Mutations in a minibinder against the GTPase RsgA

The target is the small ribosomal subunit biogenesis GTPase RsgA from Bacillota: MMEGIVVKAYGGFYYVLAGETEWECSLRGRFRHEKQQVLVGDRVELTPRHGRAGVVEKVLPRTNALVRPPVANVDQAVMVFALREPEPNPGLVDRFLIAASVNHIEPILCFNKSDLDGDTQLEFVARYGQLFRVLVTSAKTGDGLNELLQALQNRVSVFAGPSGVGKSTLLNALIPGLRLKTGTISDKTKRGKHTTRHVELISLPAGGLVVDTPGFSSLDLPDMKLEDLAGHFPEIAQLQGECYFTGCLHDQEPGCAVKKAVDSGAIQQSRYLQYLEFLNDLKERRRY

The starting binder has 63 residues: MSASDRPSYLAMRWRGRRYHFLFQRGRVLEVLRSEVPLSPEERRRVVREINEILERAVRRLRR

Computed backbone of the complex, before any changes:
């Protein structure tokens, strides 16, 4: 019995990577009775059979699961933004950060297209570098690609970010011979054959697995309870329980530890204002 | 372990030159490599200048 990761599902089989070997596995019939769906990314115990065939015996507990794409056990999300044409809106960056947090996925901020000199890149590093891992990359110059490759090692990673920021270009630069197609060919295939496409984990030569489909495609703030929003801002979450009122939403309540931290500069005012904007968005959804 | 608590490498082009910085918690700690060799004093000056820019950016974000 050995342990592996499901890297694709095709033709009624589940392909499990164990060590450097990929096993073509079937599921036992009890999976239908237990109503347990096996996802790409699931960690499983398998019994080898003849050749590279195997049987999945057990699905191990998940740490997380994405709905789109349907993948389990994603360790991190590489959130790619372009530094130019146009430079990113901080509200957009913050929405992606919340999406990762809601899905229990560690974010890495990757500010791409850094081949232009300027202080603008330092503004984003200053905004987020205290709270999150930040990379600055250029596929054109090669800057930051080694650091990105090292961040991907021994991890299951999904790439995310708006269109046109260079996600596929970065992946192709990191993996010689890899040819991830941009959305043009995928869009054609999806329109004509969309019911047969499955997500896949792609092995990196230096180690690590990458989801072949971008994650977090929606720009909308995920729906949630008002009191849950603060938990998705790490600098706010660390102050939970320190406010005078139980259930403080860190808005207009007196004795708010979060507002005090903003006043002292321990929390950036720009992040707090973004929190308030999202809080108001959630309140508006509840007013009909 | 949170990635923001560990030192990391920040590679960037700044004012026409490529640098590899040791970076932690929003600040540059040192120049690890540069496209053009720098004296120890030049390295300290680059670190100081970058961190001054980062500090000014943080102050603007307070407003």
């Amino acid at each position: 019995m050995m342990e592996g990761i499901v890297v694709k599902a095709y033709g009624g089989f589940y392909y499990v990577l164990a060590g450097e070997t990929e096993w073509e596995c079937s599921l036992r019939g009890r999976f239908r009775h237990e109503k347990q769906q096996v996802l790409v990314g699931d960690r499983v115990e398998l019994t080898p059979r003849h050749g590279r065939a195997g049987v999945v015996e057990k699905v191990l507990p998940r740490t997380n699961a994405l709905v789109r794409p349907p993948v389990a056990n994603v360790d991190q999300a590489v959130m790619v933004f372009a530094l130019r044409e146009p430079e990113p809106n901080p509200g957009l960056v913050d929405r992606f950060l919340i999406a990762a947090s809601v899905n229990h996925i560690e974010p890495i901020l990757c500010f791409n297209k850094s081949d232009l000199d300027g202080d603008t890149q330092l503004e984003f590093v200053a905004r987020y570098g205290q709270l999150f891992r930040v990379l600055v990359t250029s596929a054109k110059t090669g800057d930051g690609l080694n650091e990105l490759l090292q961040a991907l090692q021994n991890r299951v990673s999904v790439f995310a970010g708006p269109s046109g920021v260079g996600k596929s270009t970065l992946l192709n630069a990191l993996i010689p011979g890899l040819r991830l197609k941009t959305g043009t060919i995928s869009d054609k295939t999806k329109r004509g054959k969309h019911t047969t496409r499955h997500v896949e984990l792609i092995s990196l030569p230096a180690g690590g697995l990458v989801v072949d489909t971008p994650g977090f495609s929606s720009l909308d703030l995920p729906d949630m309870k008002l009191e849950d929003l603060a938990g998705h801002f790490p600098e706010i979450a660390q102050l939970q329980g320190e406010c005078y009122f139980t259930g403080c939403l860190h808005d207009q309540e007196p004795g708010c530890a979060v507002k005090k931290a903003v006043d002292s500069g321990a929390i950036q005012q720009s992040r707090y204002l973004q929190y308030l904007e999202f809080l108001n968005d959630l309140k508006e959804r509840r007013r009909y | 372990m949170s990635a923001s608590d560990r030192p990391s490498y920040l590679a960037m082009r700044w004012r026409g030159r490529r640098y590899h910085f040791l970076f932690q918690r929003g600040r540059v700690l040192e120049v690890l490599r540069s496209e053009v060799p720098l004296s120890p004093e030049e390295r300290r000056r680059v670190v100081r200048e970058i961190n001054e820019i980062l500090e000014r950016a943080v102050r603007r974000l307070r407003r």

The binder meets the target with two strands, a helix and several loops. Its nonpolar side chains gather on target Leu122, Val125, Ala126 and Val136, while the target's acidic Asp117, Glu123 and Asp143 offer polar partners. All structures and binding effects described here are computed, not measured. Each step mutates the working design, meaning the best variant so far.

Does changing binder arginine 15 to glycine help or hurt?

Prediction: It hurts, so Arg15 stays. This loop residue hydrogen-bonds to target Asp117 through its backbone, and the variant cannot be placed reliably on the target. Glycine could make the same bond, but its flexibility may unsettle the loop.

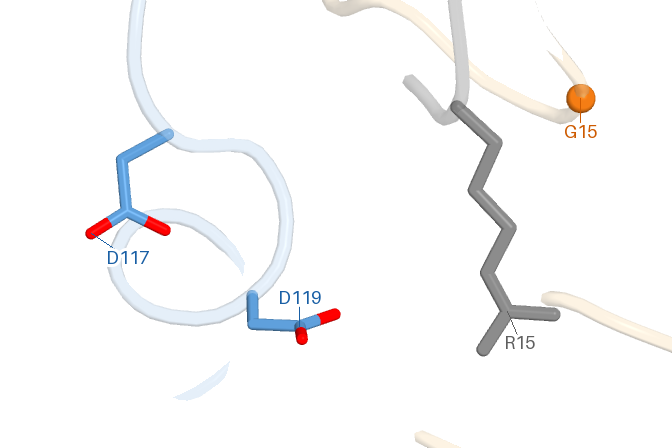
Arginine 15 to glycine, with the old side chain in gray, the new residue in orange and target Asp117 and Asp119 in blue. Throughout, dashed lines are the polar contacts of just the one model drawn; the text goes by what most predictions agree on, which may be fewer bonds.

Claim: the leucine 54 to valine variant and the working design are predicted to bind about equally. True or false?

Prediction: False; the variant is expected to bind worse and is dropped. Leu54, in the binder's helix, rests against target Leu122, Val125 and Ala126. The variant has no dependable pose, but valine is shorter and less suited to helices, so it probably fills this patch less well.

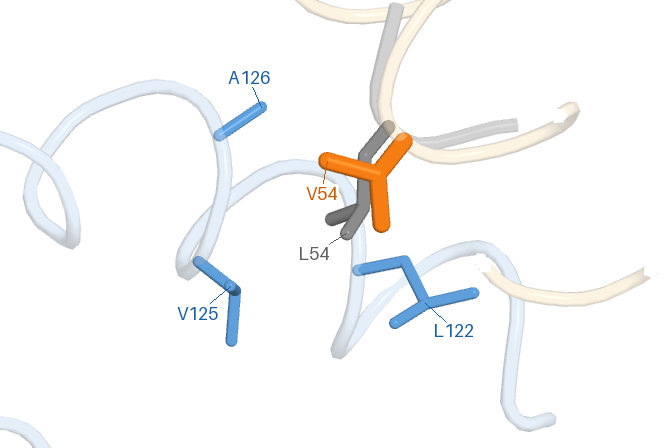
Leucine 54 to valine, beside target Leu122, Val125 and Ala126.

Is there any binding benefit from arginine 13 to serine together with glycine 26 to tyrosine?

Prediction: None. The pair is a predicted liability and is set aside. The backbone of binder Arg13, in the first strand, hydrogen-bonds to target Gln121, and that of loop residue Gly26 bonds to the backbone of target Gly129. Tyrosine might crowd this close approach, but the variant's placement is uncertain and either mutation could be responsible.

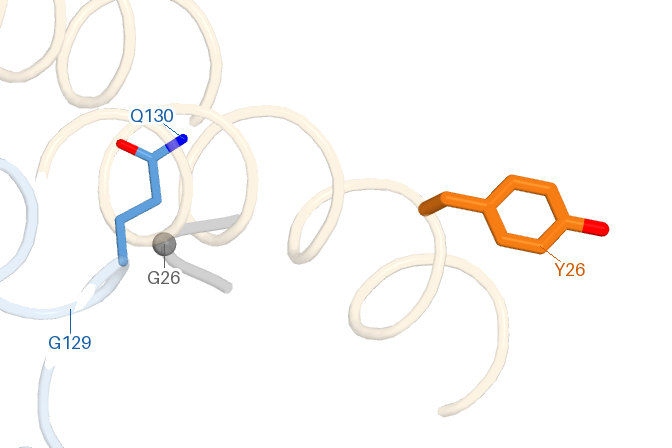
Glycine 26 to tyrosine near target Gly129 and Gln130, with the variant laid onto the earlier design's pose.

Is this binder improved by arginine 15 to tyrosine?

Prediction: It appears not; modelled binding worsens, and Arg15 remains. No convincing complex emerges to show whether the backbone bond to target Asp117 survives. Side-chain bulk alone does not seem to replace arginine.

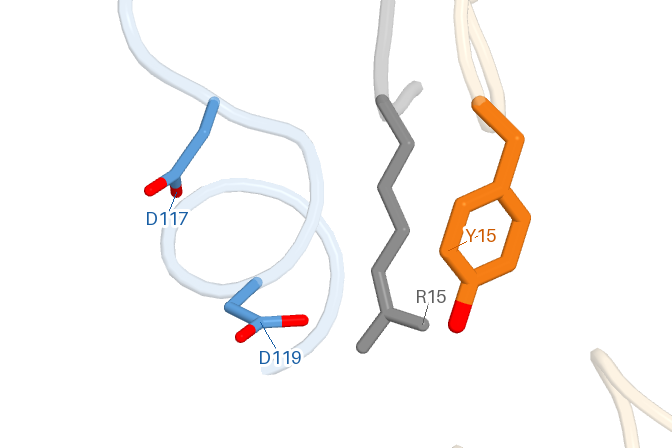
Arginine 15 to tyrosine, near target Asp117 and Asp119.

True or false: arginine 15 to methionine would boost the binder's predicted affinity.

Prediction: False; computed affinity goes down, and the mutation is discarded. Methionine is long and flexible like arginine, yet again no reliable pose results. Glycine, tyrosine and methionine all lack a positive charge, which suggests that this charge is useful near target Asp117, even though the modelled hydrogen bond uses the binder's backbone.

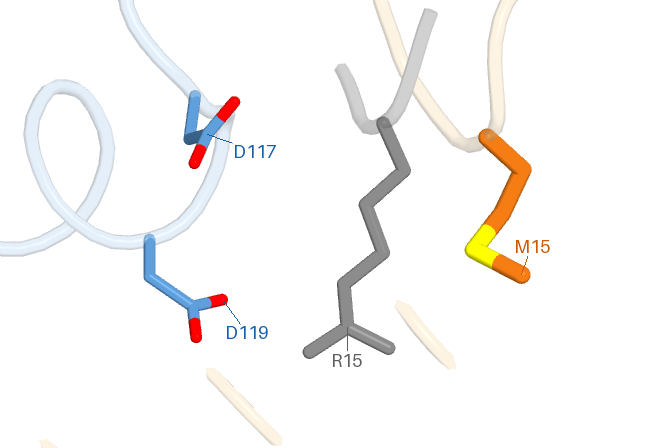
Arginine 15 to methionine, near target Asp117 and Asp119.

Does combining leucine 54 to lysine with leucine 61 to phenylalanine help or hurt?

Prediction: It hurts, and both helix leucines stay. Binder Leu61 lies against target Arg127, Gln268 and Ser270, and its backbone bonds to those of Gln269 and Ser270. Phenylalanine may fit poorly there, while lysine would bring a charge onto the nonpolar patch beneath Leu54. The variant has no trustworthy pose, and the two effects cannot be separated.

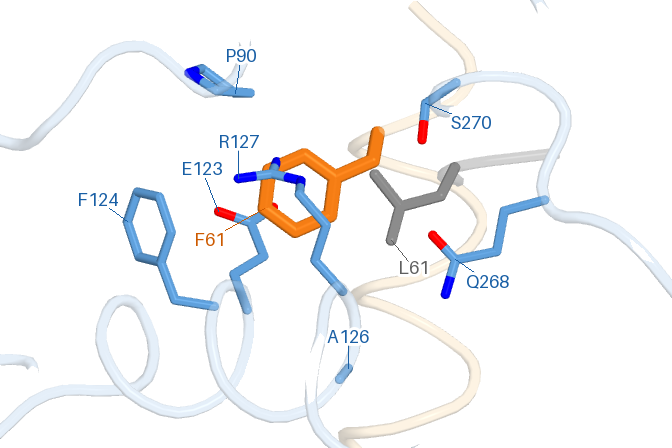
Leucine 61 to phenylalanine, laid onto the earlier design's pose, among target residues including Arg127, Gln268 and Ser270.

Claim: the arginine 25 to asparagine variant and the working design have about equal computed affinity. True or false?

Prediction: True, so the working design is unchanged. In its binder loop, Arg25 only grazes target Gly129 and Gln130, and asparagine grazes Gln130. There is little direct contact to lose.

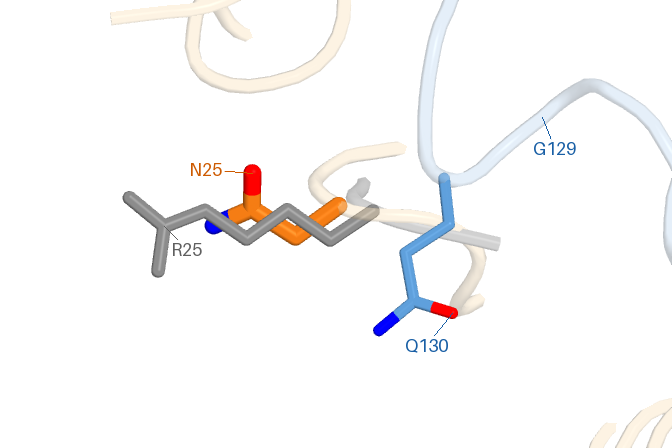
Arginine 25 to asparagine, beside target Gly129 and Gln130.

Does binding benefit from serine 4 to alanine together with arginine 62 to serine?

Prediction: Yes, a large predicted benefit, and both join the working design. In the binder's opening loop, Ala4 sits against target Leu131 and Phe132 as serine does, and may suit these nonpolar neighbors better. At the helix end, Ser62 trades arginine's packing against target Gly265 for light contact with Gly265, Ile267, Gln268 and Gln269. Binder Ala11 also replaces Tyr9 against target Glu147. Neither mutation can be credited alone.

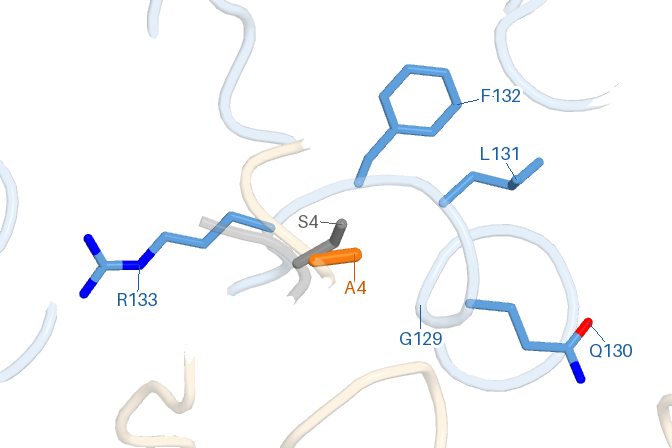
Serine 4 to alanine, beside the target loop from Gly129 to Arg133.

Is the binder improved by methionine 12 to leucine?

Prediction: It appears so, and Leu12 is carried forward. In the binder's first strand, methionine contacts target Gln121 and Leu122, whereas leucine contacts Gln121 and Val136. Leucine keeps the position hydrophobic, and its less flexible side chain may settle more readily on this surface.

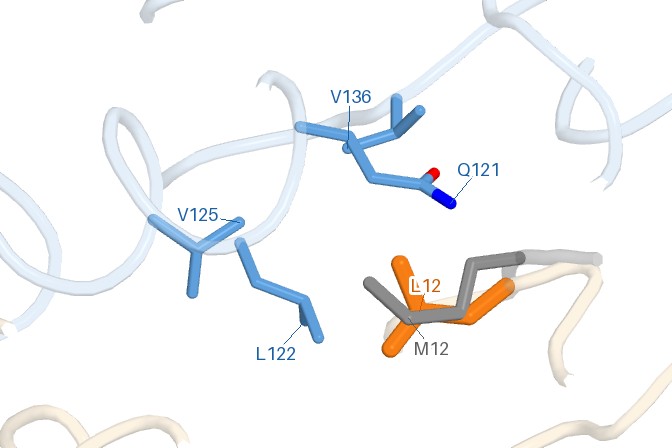
Methionine 12 to leucine, among target Gln121, Leu122, Val125 and Val136.

True or false: arginine 18 to asparagine with histidine 20 to tyrosine would raise predicted affinity.

Prediction: False; computed affinity stays about level, and neither is kept. In the binder's second strand, Asn18 gives up arginine's salt bridge to target Asp143 and only brushes Lys113 and Thr141. Tyr20 retains histidine's hydrogen bond to target Glu147, adds one to the Gly144 backbone, and lies across Asp143, Gly144 and Glu147. Gains and losses may cancel, although contacts near the binder's N-terminus also shift.

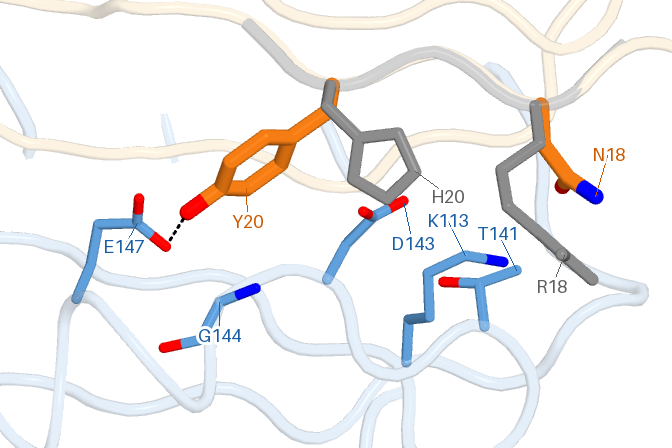
Arginine 18 to asparagine and histidine 20 to tyrosine near target Asp143, Gly144 and Glu147, with the old binder laid onto the new pose.

Does arginine 25 to glutamate with glycine 26 to leucine help or hurt?

Prediction: It hurts badly, and the loop stays as it is. The variant has no credible placement. Both variants that replace binder Gly26 fare worse, hinting that glycine allows the shape needed for the backbone bond to target Gly129. Each carries a second mutation, however, and here the charge reversal at position 25 could also matter.

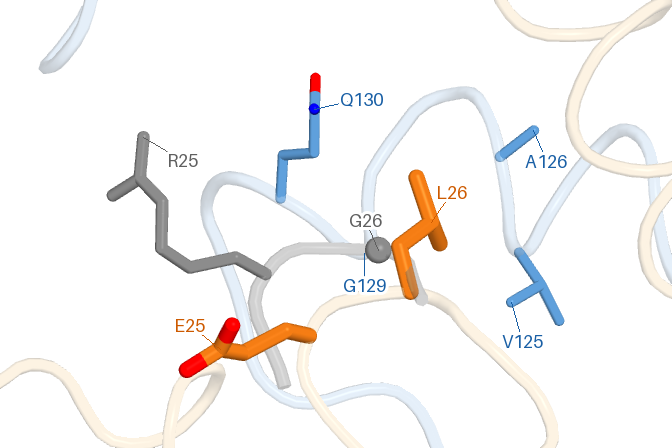
Arginine 25 to glutamate and glycine 26 to leucine, near target Val125, Ala126, Gly129 and Gln130.

Claim: the alanine 57 to leucine variant is expected to bind about as well as the working design. True or false?

Prediction: False; its modelled binding is far worse, so Ala57 stays. This helix alanine only skims target Ala126, while leucine presses against Leu122, Glu123 and Ala126. Contacts shift elsewhere too, with binder Leu10, Ala11 and Phe23 losing target Leu135, Glu147 and Val134, respectively. The extra bulk may push the binder out of its best fit.

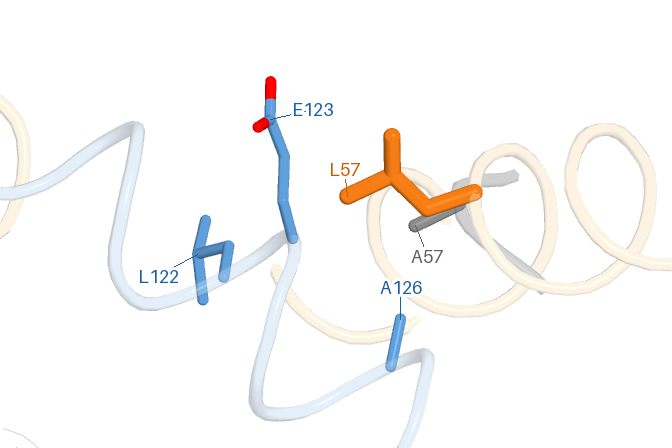
Alanine 57 to leucine, beside target Leu122, Glu123 and Ala126.

Is there any binding benefit from serine 2 to histidine?

Prediction: Yes, a predicted benefit, and His2 enters the working design. Serine at this loop position hardly reaches target Leu131. Histidine rests against Leu131 and Pro234 and hydrogen-bonds to Gln238, so its polar ring seems to suit the mixed surface. Binder Ala4 also gains a backbone bond to target Leu131, and binder Arg6 no longer sits near the like charge of target Arg155.

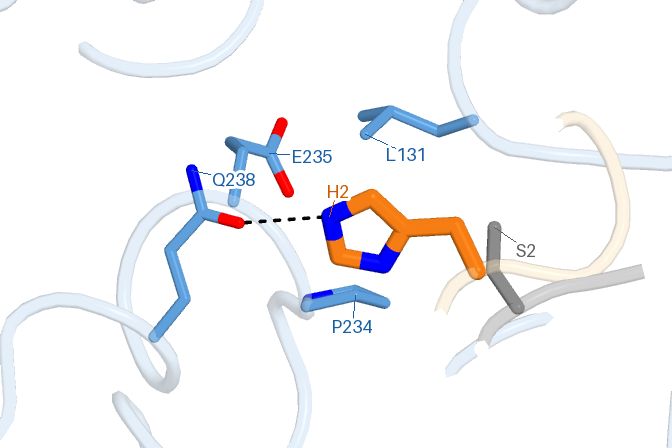
Serine 2 to histidine, among target Leu131, Pro234, Glu235 and Gln238.

Is the binder improved by phenylalanine 23 to leucine?

Prediction: It appears not; computed binding worsens, and Phe23 is retained. From the binder's second strand, the ring spans target Val125, Gly129 and Val134, while leucine covers only Val125. The ring's breadth probably matters as well as its hydrophobicity.

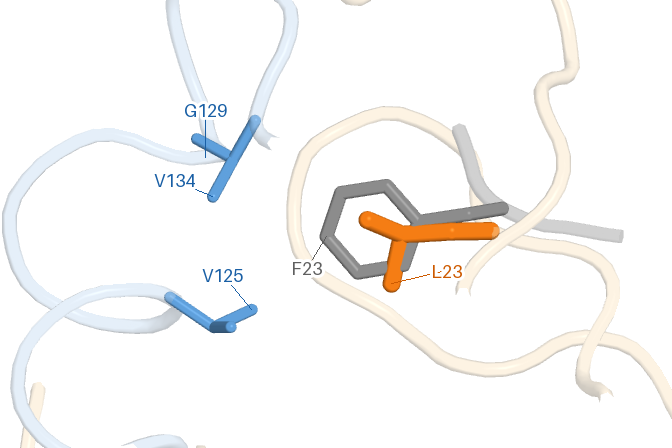
Phenylalanine 23 to leucine, beside target Val125, Gly129 and Val134.

True or false: serine 62 to alanine would boost predicted affinity.

Prediction: False; modelled affinity falls, so Ser62 stays. Its light contacts with target Gly265, Ile267, Gln268 and Gln269 shrink to Gln269 alone, and binder Leu61 loses its packing against target Ser270. A small polar residue may help seat the end of the helix.

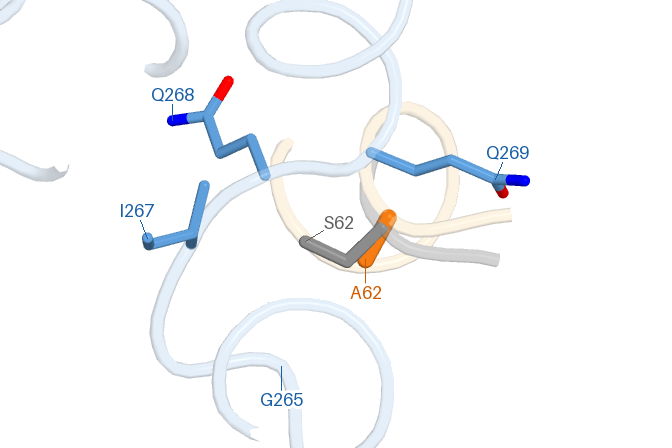
Serine 62 to alanine, near target Gly265, Ile267, Gln268 and Gln269.

Does arginine 25 to isoleucine help or hurt?

Prediction: It hurts greatly, and Arg25 remains. Both side chains merely brush target Gly129 and Gln130, so local contacts do not explain the result. Farther away, binder Arg13 loses its backbone bond to target Gln121, and Leu61 its packing against target Ser270. Since asparagine is tolerated here, the nonpolar, beta-branched isoleucine may distort the loop.

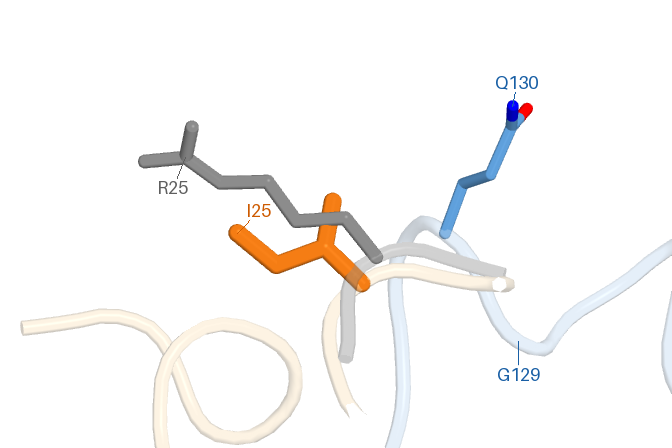
Arginine 25 to isoleucine, beside target Gly129 and Gln130.

The best design carries His2, Ala4, Leu12 and Ser62, has a confidently modelled interface, and is predicted to bind far better than the start: MHAADRPSYLALRWRGRRYHFLFQRGRVLEVLRSEVPLSPEERRRVVREINEILERAVRRLSR

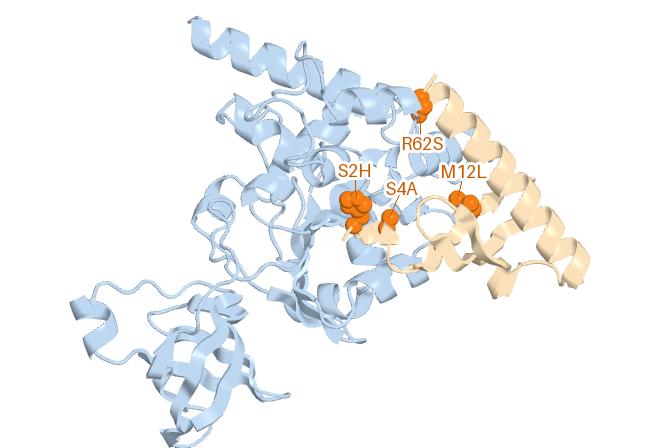
The final complex, with the target in pale blue, the binder in pale orange and the side chains that differ from the start as orange spheres.

The predictions favor a closely fitted hydrophobic center, with binder Leu12, Leu54 and the broad ring of Phe23 covering target Leu122, Val125, Ala126, Val134 and Val136. At the edges they favor His2 reaching target Pro234 and Gln238, and the pairing of small Ala4 with small, polar Ser62. Binder Arg13, Gly26 and Leu61 supply backbone hydrogen bonds, while Arg18 and Arg60 form salt bridges with target Asp143 and Glu123, though none of these is tested alone.

The predictions argue against uncharged replacements for binder Arg15, smaller side chains at 23 or 54, isoleucine at 25, alanine at 62 and, less certainly, bulk at 26. They also favor keeping position 57 small, even though leucine there touches more of the target.